The target is a bacterial nucleoside 2-deoxyribosyltransferase.

Target sequence: MMKQQRVYLSGGMEYADGEGASWRQNLQPWLETELGHSVFNPNVESDIFFASKYPNIDFRKAKVEDIVLYQEIVRQLVEIDCKEIAKHSDYVICYWDDGAQKGAGTKGELTMAKYFGKPVYLVTTFQLHDIPGWVLGCTTQFFKNFDELKSFLSITENES

Starting minibinder sequence: MDDDDDDEQRRRNDRQFWNLSLLIGALASLLIKIEKDDSPEAREERRALKAGIRAARRIREAFR

Every structure and outcome here is a computed prediction, and none comes from measurement.

Problem: In the starting design, our first template, Ala26 and Ser29 of helix 1 only graze the target's Gln141. Suppose A26L/S29D were present. Would this be predicted to be a poorer binder?

Solution: Yes, a poorer one, so the template stays. Asp29 hydrogen-bonds to Gln141, and the binder's Trp18 to target Thr140, but Leu26 finds no lasting partner. Placing a charge at position 29 may cost more than these bonds repay, though either replacement could be responsible.

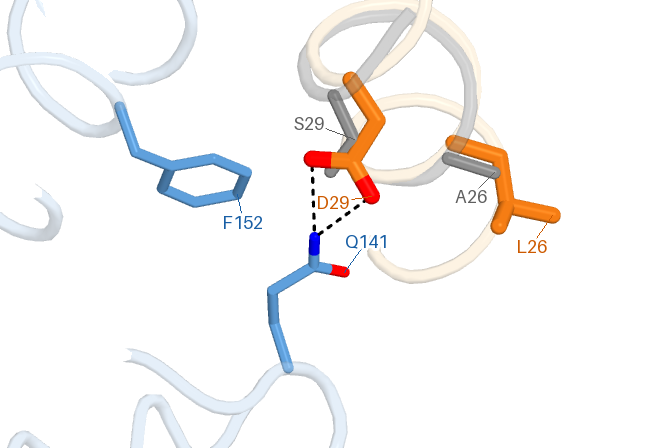
A26L/S29D near target Gln141 and Phe152, with old side chains in gray, new ones in orange and target residues in blue. These views use one predicted model apiece and draw its polar contacts as dashes; the text goes by what most predictions agree on, which may be fewer bonds.

Problem: Arg11, in the binder's first helix, rests against the target's Tyr115. Is it true that R11Q would leave predicted binding unaffected?

Solution: Yes, essentially unaffected, and the template keeps arginine. Gln11 hydrogen-bonds to the same tyrosine, which suggests that a positive charge is dispensable here.

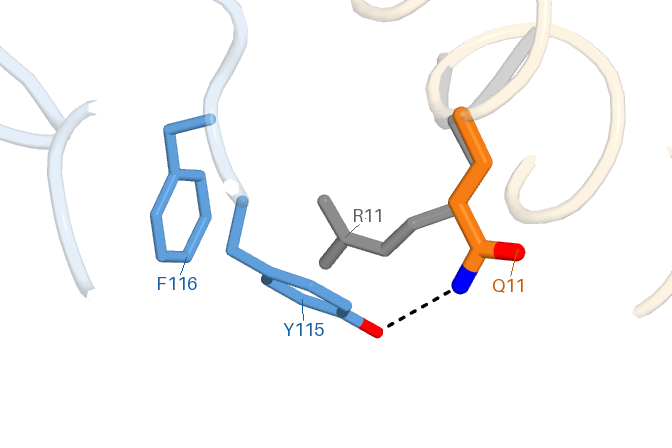
R11Q beside target Tyr115 and Phe116.

Problem: Trp18 of helix 1 lies against target Lys114, Gly117, Cys138, Thr139 and Thr140, while Arg60 of helix 2 forms a salt bridge with target Glu157. Does W18S/R60W bring about stronger predicted binding than the template's?

Solution: No, predicted binding weakens greatly, and the mutant is dropped. It cannot be placed reliably on the target, so its contacts are unknown. Serine probably cannot cover the surface that the broad indole ring does, but removing the salt bridge may also matter.

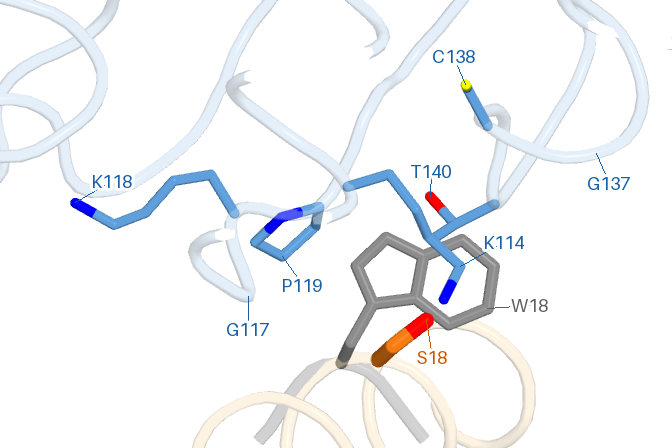
W18S laid onto the template's pose, among target residues including Lys114, Gly117, Cys138 and Thr140.

Problem: Suppose W18M alone were present, replacing the binder's ring that spans target Lys114, Gly117 and Cys138 through Thr140. Would we expect a poorer binder?

Solution: Yes, a far poorer one is predicted, and tryptophan stays. Met18 touches target Gly117, Lys118 and Pro119, leaving Lys114 and residues 138 to 140 behind. Hydrophobicity alone seems insufficient, since a slim, flexible chain does not bridge both stretches of the target as the flat ring does.

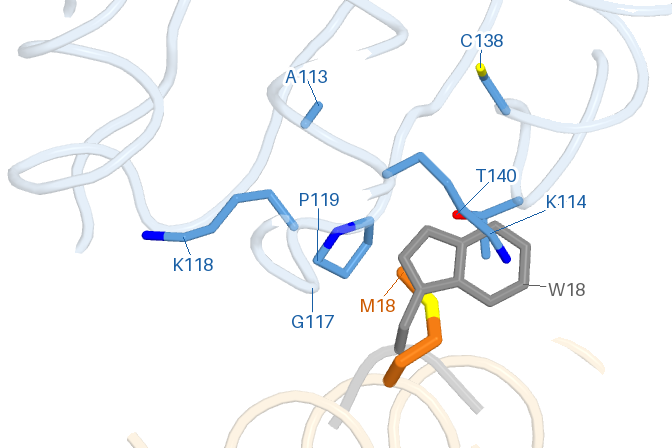
W18M with nearby target residues, including Gly117, Lys118, Pro119 and Thr140.

Problem: Ser29 of helix 1 hardly reaches target Gln141, and Arg57 of helix 2 hydrogen-bonds to the backbone of target Asn158. Does S29M/R57K strengthen modelled binding relative to the template?

Solution: Yes, stronger binding is predicted, and this mutant becomes the template. Met29 settles against target Gln141 and Phe152, while Lys57 hydrogen-bonds to the backbone of target Thr156. Methionine's nonpolar chain suits an aromatic neighbor and plausibly supplies the gain, although its effect is not separated from that of Lys57.

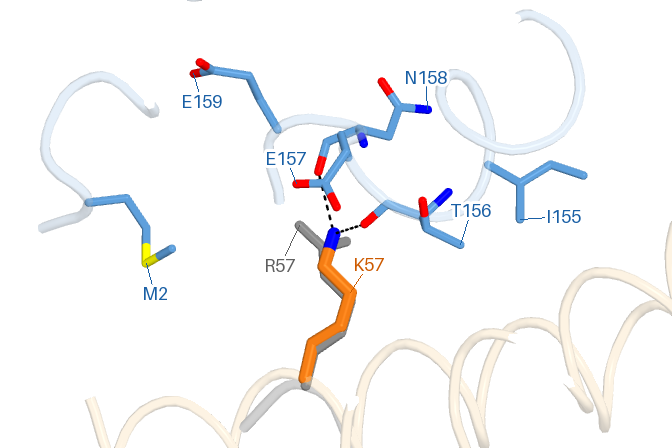
R57K beside the target stretch from Ile155 to Glu159.

Problem: Asp14 of helix 1 sits against the target's Phe116 and Gly117. Is it true that D14T would make no difference to computed binding?

Solution: Yes, essentially none, and the replacement is not adopted. Thr14 retains only the Phe116 contact, so neither the negative charge nor the touch on Gly117 appears essential.

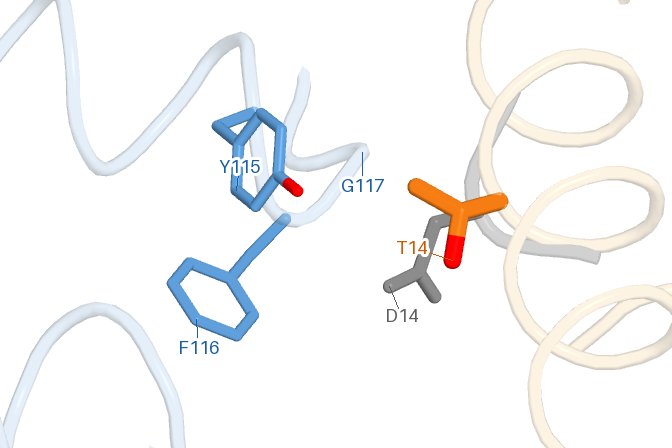
D14T next to target Tyr115, Phe116 and Gly117.

Problem: In helix 1, Gly25 just brushes target Gln141 and Phe152, and Leu31 leans on target Ile155. Suppose G25M/L31Y were present. Would the prediction be for a poorer binder?

Solution: Yes, a much poorer one, and the template stands. Met25 reaches target Pro119, Tyr121, Thr140 and Phe152, and Tyr31 stays on Ile155, but the binder shifts. Its Trp18, Met29 and Glu35 gain contacts with target Pro119, Phe143 and Ser151, respectively, while its Arg11, Asp14 and Phe17 lose target Tyr115, Phe116 and Pro119. A long chain at position 25 may wedge the helix out of place, though Tyr31 could contribute.

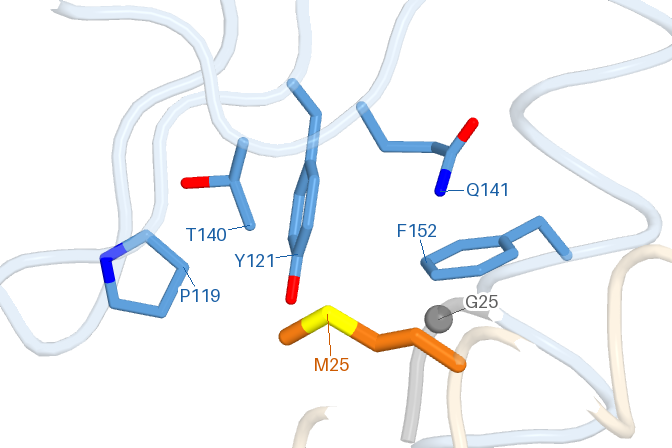
G25M among target Pro119, Tyr121, Thr140, Gln141 and Phe152.

Problem: The binder's Arg11 contacts target Tyr115, and its Met29 contacts target Gln141 and Phe152. Does R11F/M29V bring about stronger predicted binding?

Solution: No; predicted binding matches that of the template, which is retained. Phe11 lies on Tyr115, Val29 keeps only Phe152, and the binder's Arg15 gains hydrogen bonds to the backbone of target Lys114 and Tyr115. A nonpolar contact with Phe152 may be all that position 29 needs, unless gains and losses are cancelling.

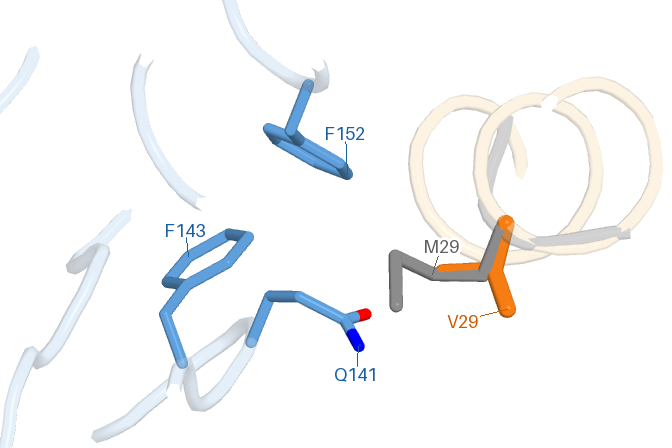
M29V near target Gln141, Phe143 and Phe152.

Problem: Ile32, late in helix 1, nestles against target Ser151, Phe152 and Ile155. Is it true that I32V would leave modelled binding unaffected?

Solution: No, modelled binding drops, so isoleucine stays. Val32 touches only Ser151. Though just one carbon smaller, valine is apparently too short to reach the two hydrophobic residues on this target helix.

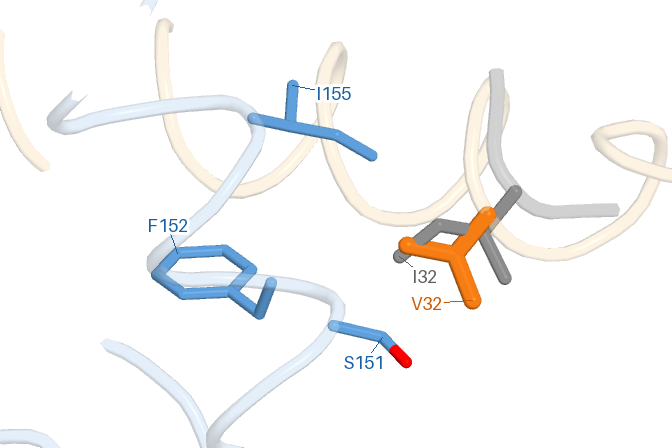
I32V facing target Ser151, Phe152 and Ile155.

Problem: On helix 1, Phe17 covers target Pro119 and Leu22 meets target Thr140. Suppose F17D/L22F were present. Would this be computed to bind more poorly?

Solution: Yes, far more poorly, and neither replacement is kept. Phe22 still meets Thr140, but Asp17 has no stable contact. The binder's Trp18 loses target Thr139, its Met29 loses target Gln141, and its Arg64 loses a salt bridge to target Asp90, although its Lys57 gains packing against target Thr156. Trading a ring that suits proline for a carboxylate is a likely cost, and the bulk of Phe22 may be another.

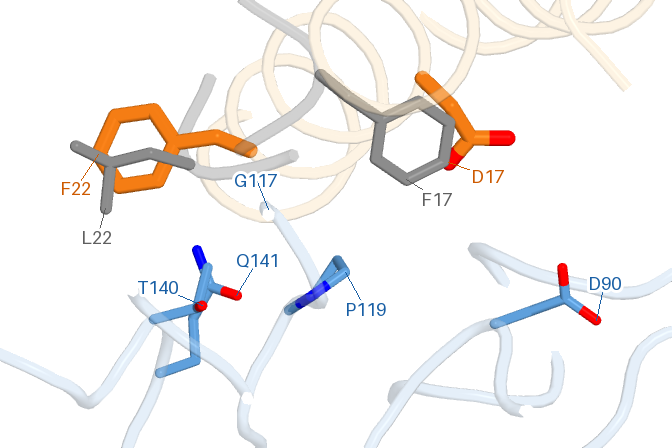
F17D/L22F with target Asp90, Gly117, Pro119, Thr140 and Gln141.

Problem: Ala26 of helix 1 makes only glancing contact with target Gln141. Does A26S give stronger computed binding than the template?

Solution: No; computed binding is about level, and alanine is retained. Ser26 likewise only skims Gln141, so this position probably lies too far toward the rim for an added hydroxyl to matter.

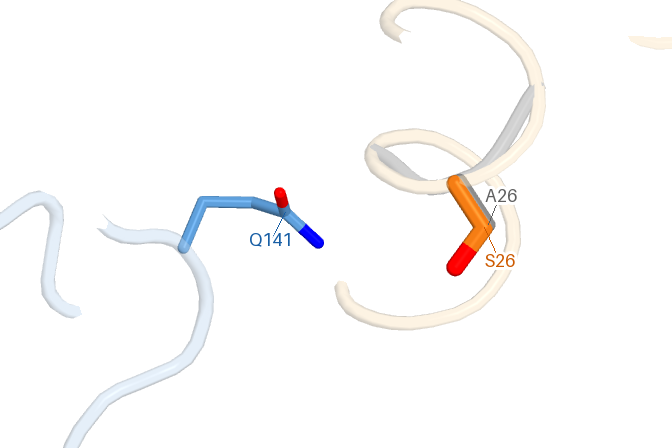
A26S beside target Gln141.

Problem: Phe17 and Ser21, a turn apart on helix 1, both rest on target Pro119. Is it true that F17I/S21N would leave predicted binding as it is?

Solution: No, predicted binding falls steeply, and the mutant is set aside. Asn21 still touches Pro119, but Ile17 makes no persistent contact. The binder's Asp14 leaves target Phe116 and its Arg64 parts from target Asp90, while its Lys57 gains packing against target Thr156. Both mutants lacking Phe17 fare badly, which points to the ring's importance, although each carries a second replacement.

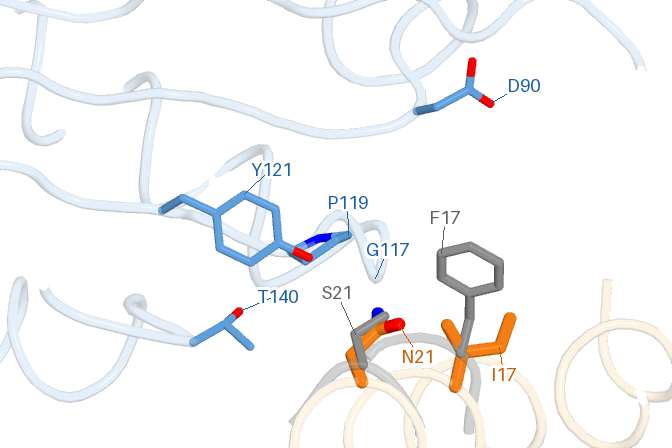
F17I/S21N around target Pro119, with Asp90, Gly117, Tyr121 and Thr140.

Problem: In helix 1, Asp14 touches target Phe116 and Gly117, and Ala28 touches target Phe152. Suppose D14V/A28M were present. Would a poorer binder be expected?

Solution: Yes, a poorer one is predicted, leaving the template unchanged. Val14 keeps only Phe116, while Met28 spreads over target Phe152, Ile155 and Thr156. The binder's Trp18, Leu22 and Met29 gain contacts with target Cys138, Gln141 and Phe143, but its Phe17, Ile24 and Met29 lose target Pro119, Thr156 and Gln141, respectively. Since similarly shaped threonine is tolerated at 14, crowding at 28 is the likelier cause, though unproven.

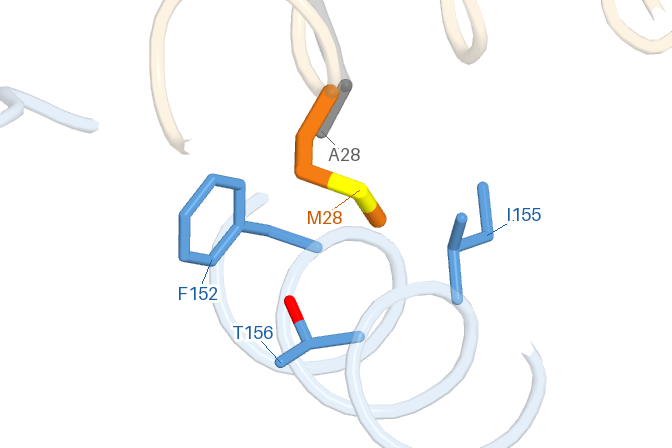
A28M against target Phe152, Ile155 and Thr156.

Problem: The binder's Arg11 lies along target Tyr115. Does R11M bring about stronger modelled binding?

Solution: No; modelled binding matches the template's, and arginine remains. Met11 lies against Tyr115 too, presumably standing in for the nonpolar stem of arginine.

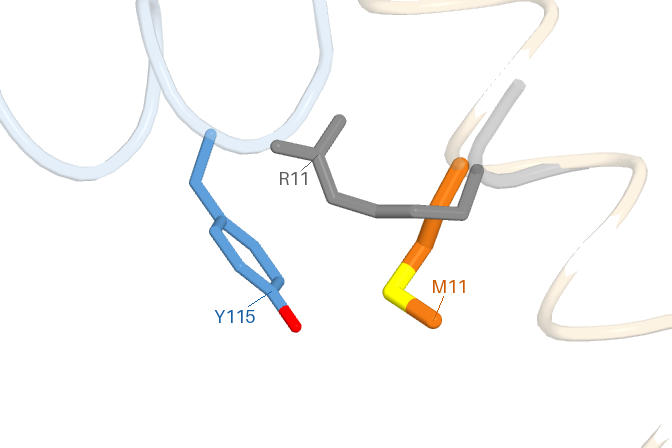
R11M alongside target Tyr115.

Problem: Gly25, within helix 1, scarcely meets target Gln141 and Phe152. Is it true that G25A would leave computed binding unaffected?

Solution: No, computed binding rises, and this mutant becomes the template. Ala25 fits against both residues. Its methyl group likely fills a small gap without the displacement seen in the mutant carrying Met25, and alanine also favors a helix more than glycine does.

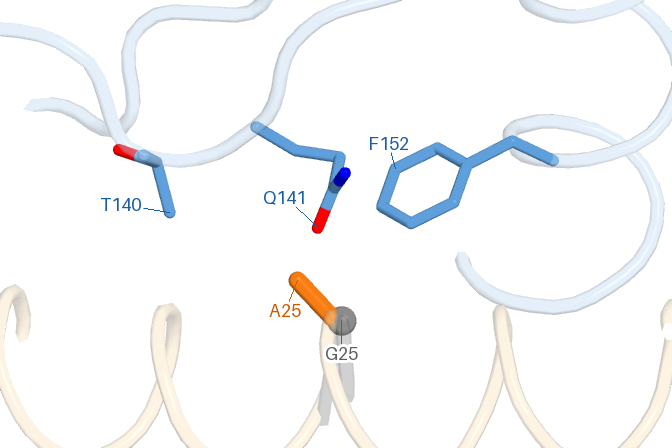
G25A facing target Thr140, Gln141 and Phe152.

Problem: In the new template, Arg11 still rests on target Tyr115. Suppose R11Q were present here. Would the binder be predicted to become poorer?

Solution: No, it is predicted to be about as good as before, and the replacement is not carried forward. Gln11 again hydrogen-bonds to Tyr115, apparently an even trade for arginine's packing.

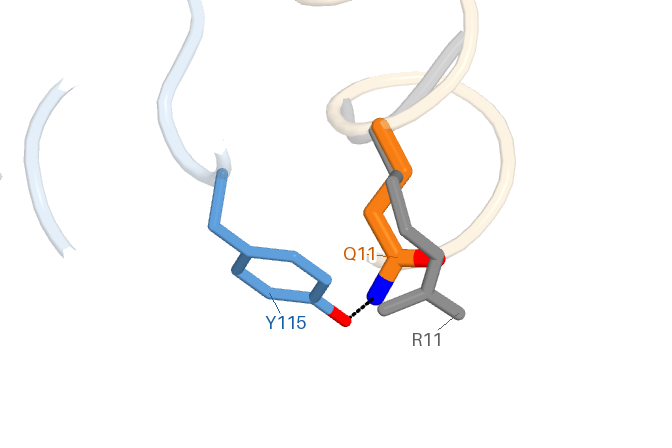
R11Q next to target Tyr115.

Problem: The binder's Ala25 is tucked against target Gln141 and Phe152. Does A25V lead to stronger predicted binding than the template's?

Solution: No, predicted binding weakens, so alanine stays. Val25 touches the same pair, but the binder's Asp14 loses target Gly117, its Met29 loses Phe152, and its Trp18 loses a hydrogen bond to target Thr140. The gap seems to hold a methyl group comfortably, whereas a branched chain may push neighboring contacts apart.

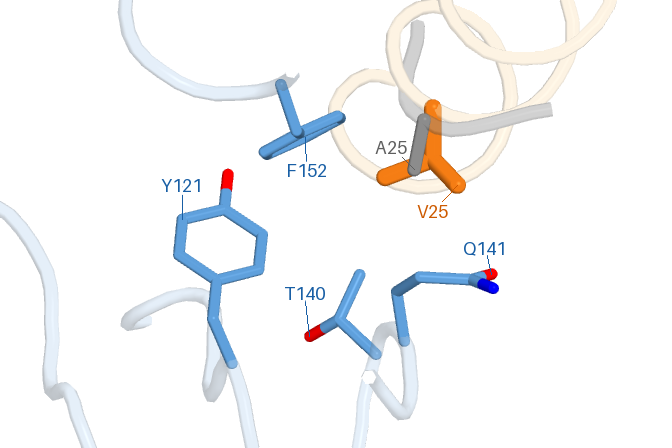
A25V among target Tyr121, Thr140, Gln141 and Phe152.

Problem: Target Tyr115 is the packing partner of the binder's Arg11. Is it true that R11W would leave modelled binding unchanged?

Solution: Yes, essentially unchanged, and the template is kept. Trp11 sits on Tyr115, and the binder's Arg15 gains hydrogen bonds to the backbone of target Lys114 and Tyr115. The contacts do not explain why these additions bring no benefit.

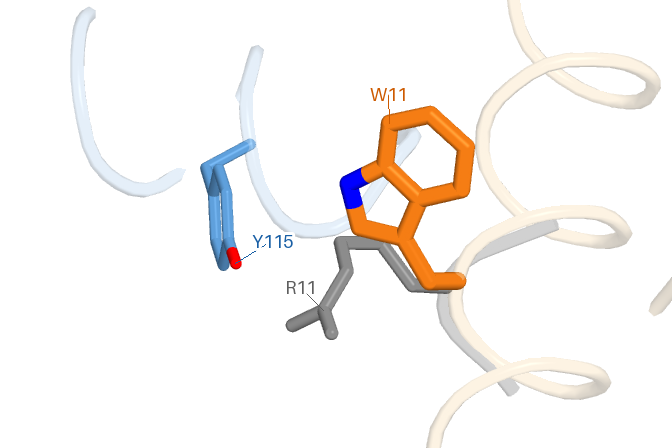
R11W against target Tyr115.

Problem: The binder's Arg11 touches target Tyr115. Its Trp18 now covers target Lys114, Gly117, Lys118, Thr139 and Thr140, hydrogen-bonding to Thr140 and the Lys118 backbone. Suppose R11M/W18M were present. Would we predict a poorer binder?

Solution: Yes, a poorer one, and it is not adopted. Met11 only grazes Tyr115, Met18 contacts target Gly117, Lys118 and Pro119 without either hydrogen bond, and the binder's Arg10 picks up target Phe116. On earlier templates R11M alone is neutral and W18M alone is harmful, so the missing indole is the probable cause.

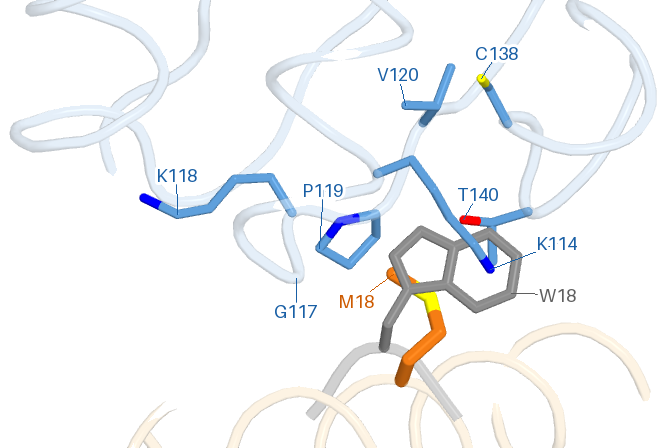
W18M amid target residues including Lys114, Gly117, Lys118, Pro119 and Thr140.

The best design overall carries G25A/S29M/R57K. Its interface is modelled with confidence, and it is predicted to bind far better than the starting design.

Final sequence: MDDDDDDEQRRRNDRQFWNLSLLIAALAMLLIKIEKDDSPEAREERRALKAGIRAAKRIREAFR

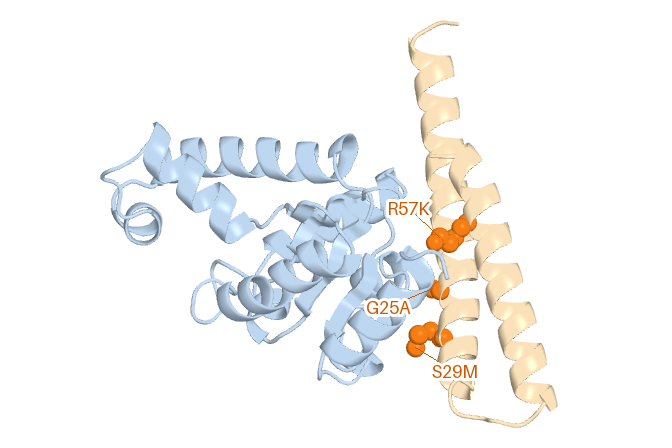
The whole final complex, with the target in pale blue, the binder in pale orange and the side chains of G25A/S29M/R57K as orange spheres.

Against this target, the predictions favor a binder helix with a largely nonpolar face whose side chains are closely matched in size to the surface. Trp18 is the clearest anchor, bridging the target's Lys114 to Lys118 stretch and its Thr139 and Thr140. Phe17 on target Pro119 also appears important, on the evidence of paired replacements. Around target Phe152, they favor alanine at binder position 25, probably a small residue at 28 and a nonpolar one such as methionine or valine at 29, and the full reach of isoleucine at 32. The best design also ties its Lys57 to the backbone of target Thr156 and its Arg64 to target Asp90, though neither link is tested alone.

Binder position 11 accepts varied side chains, 14 accepts threonine and 26 accepts serine, all without predicted gain. The predictions argue against removing the rings at 17 and 18, shortening Ile32, going larger than alanine at 25 and, less certainly, adding bulk at 28 or a negative charge at 29. A larger side chain can gain contacts of its own while the rest of the helix loses others, so each replacement is best judged across the whole interface.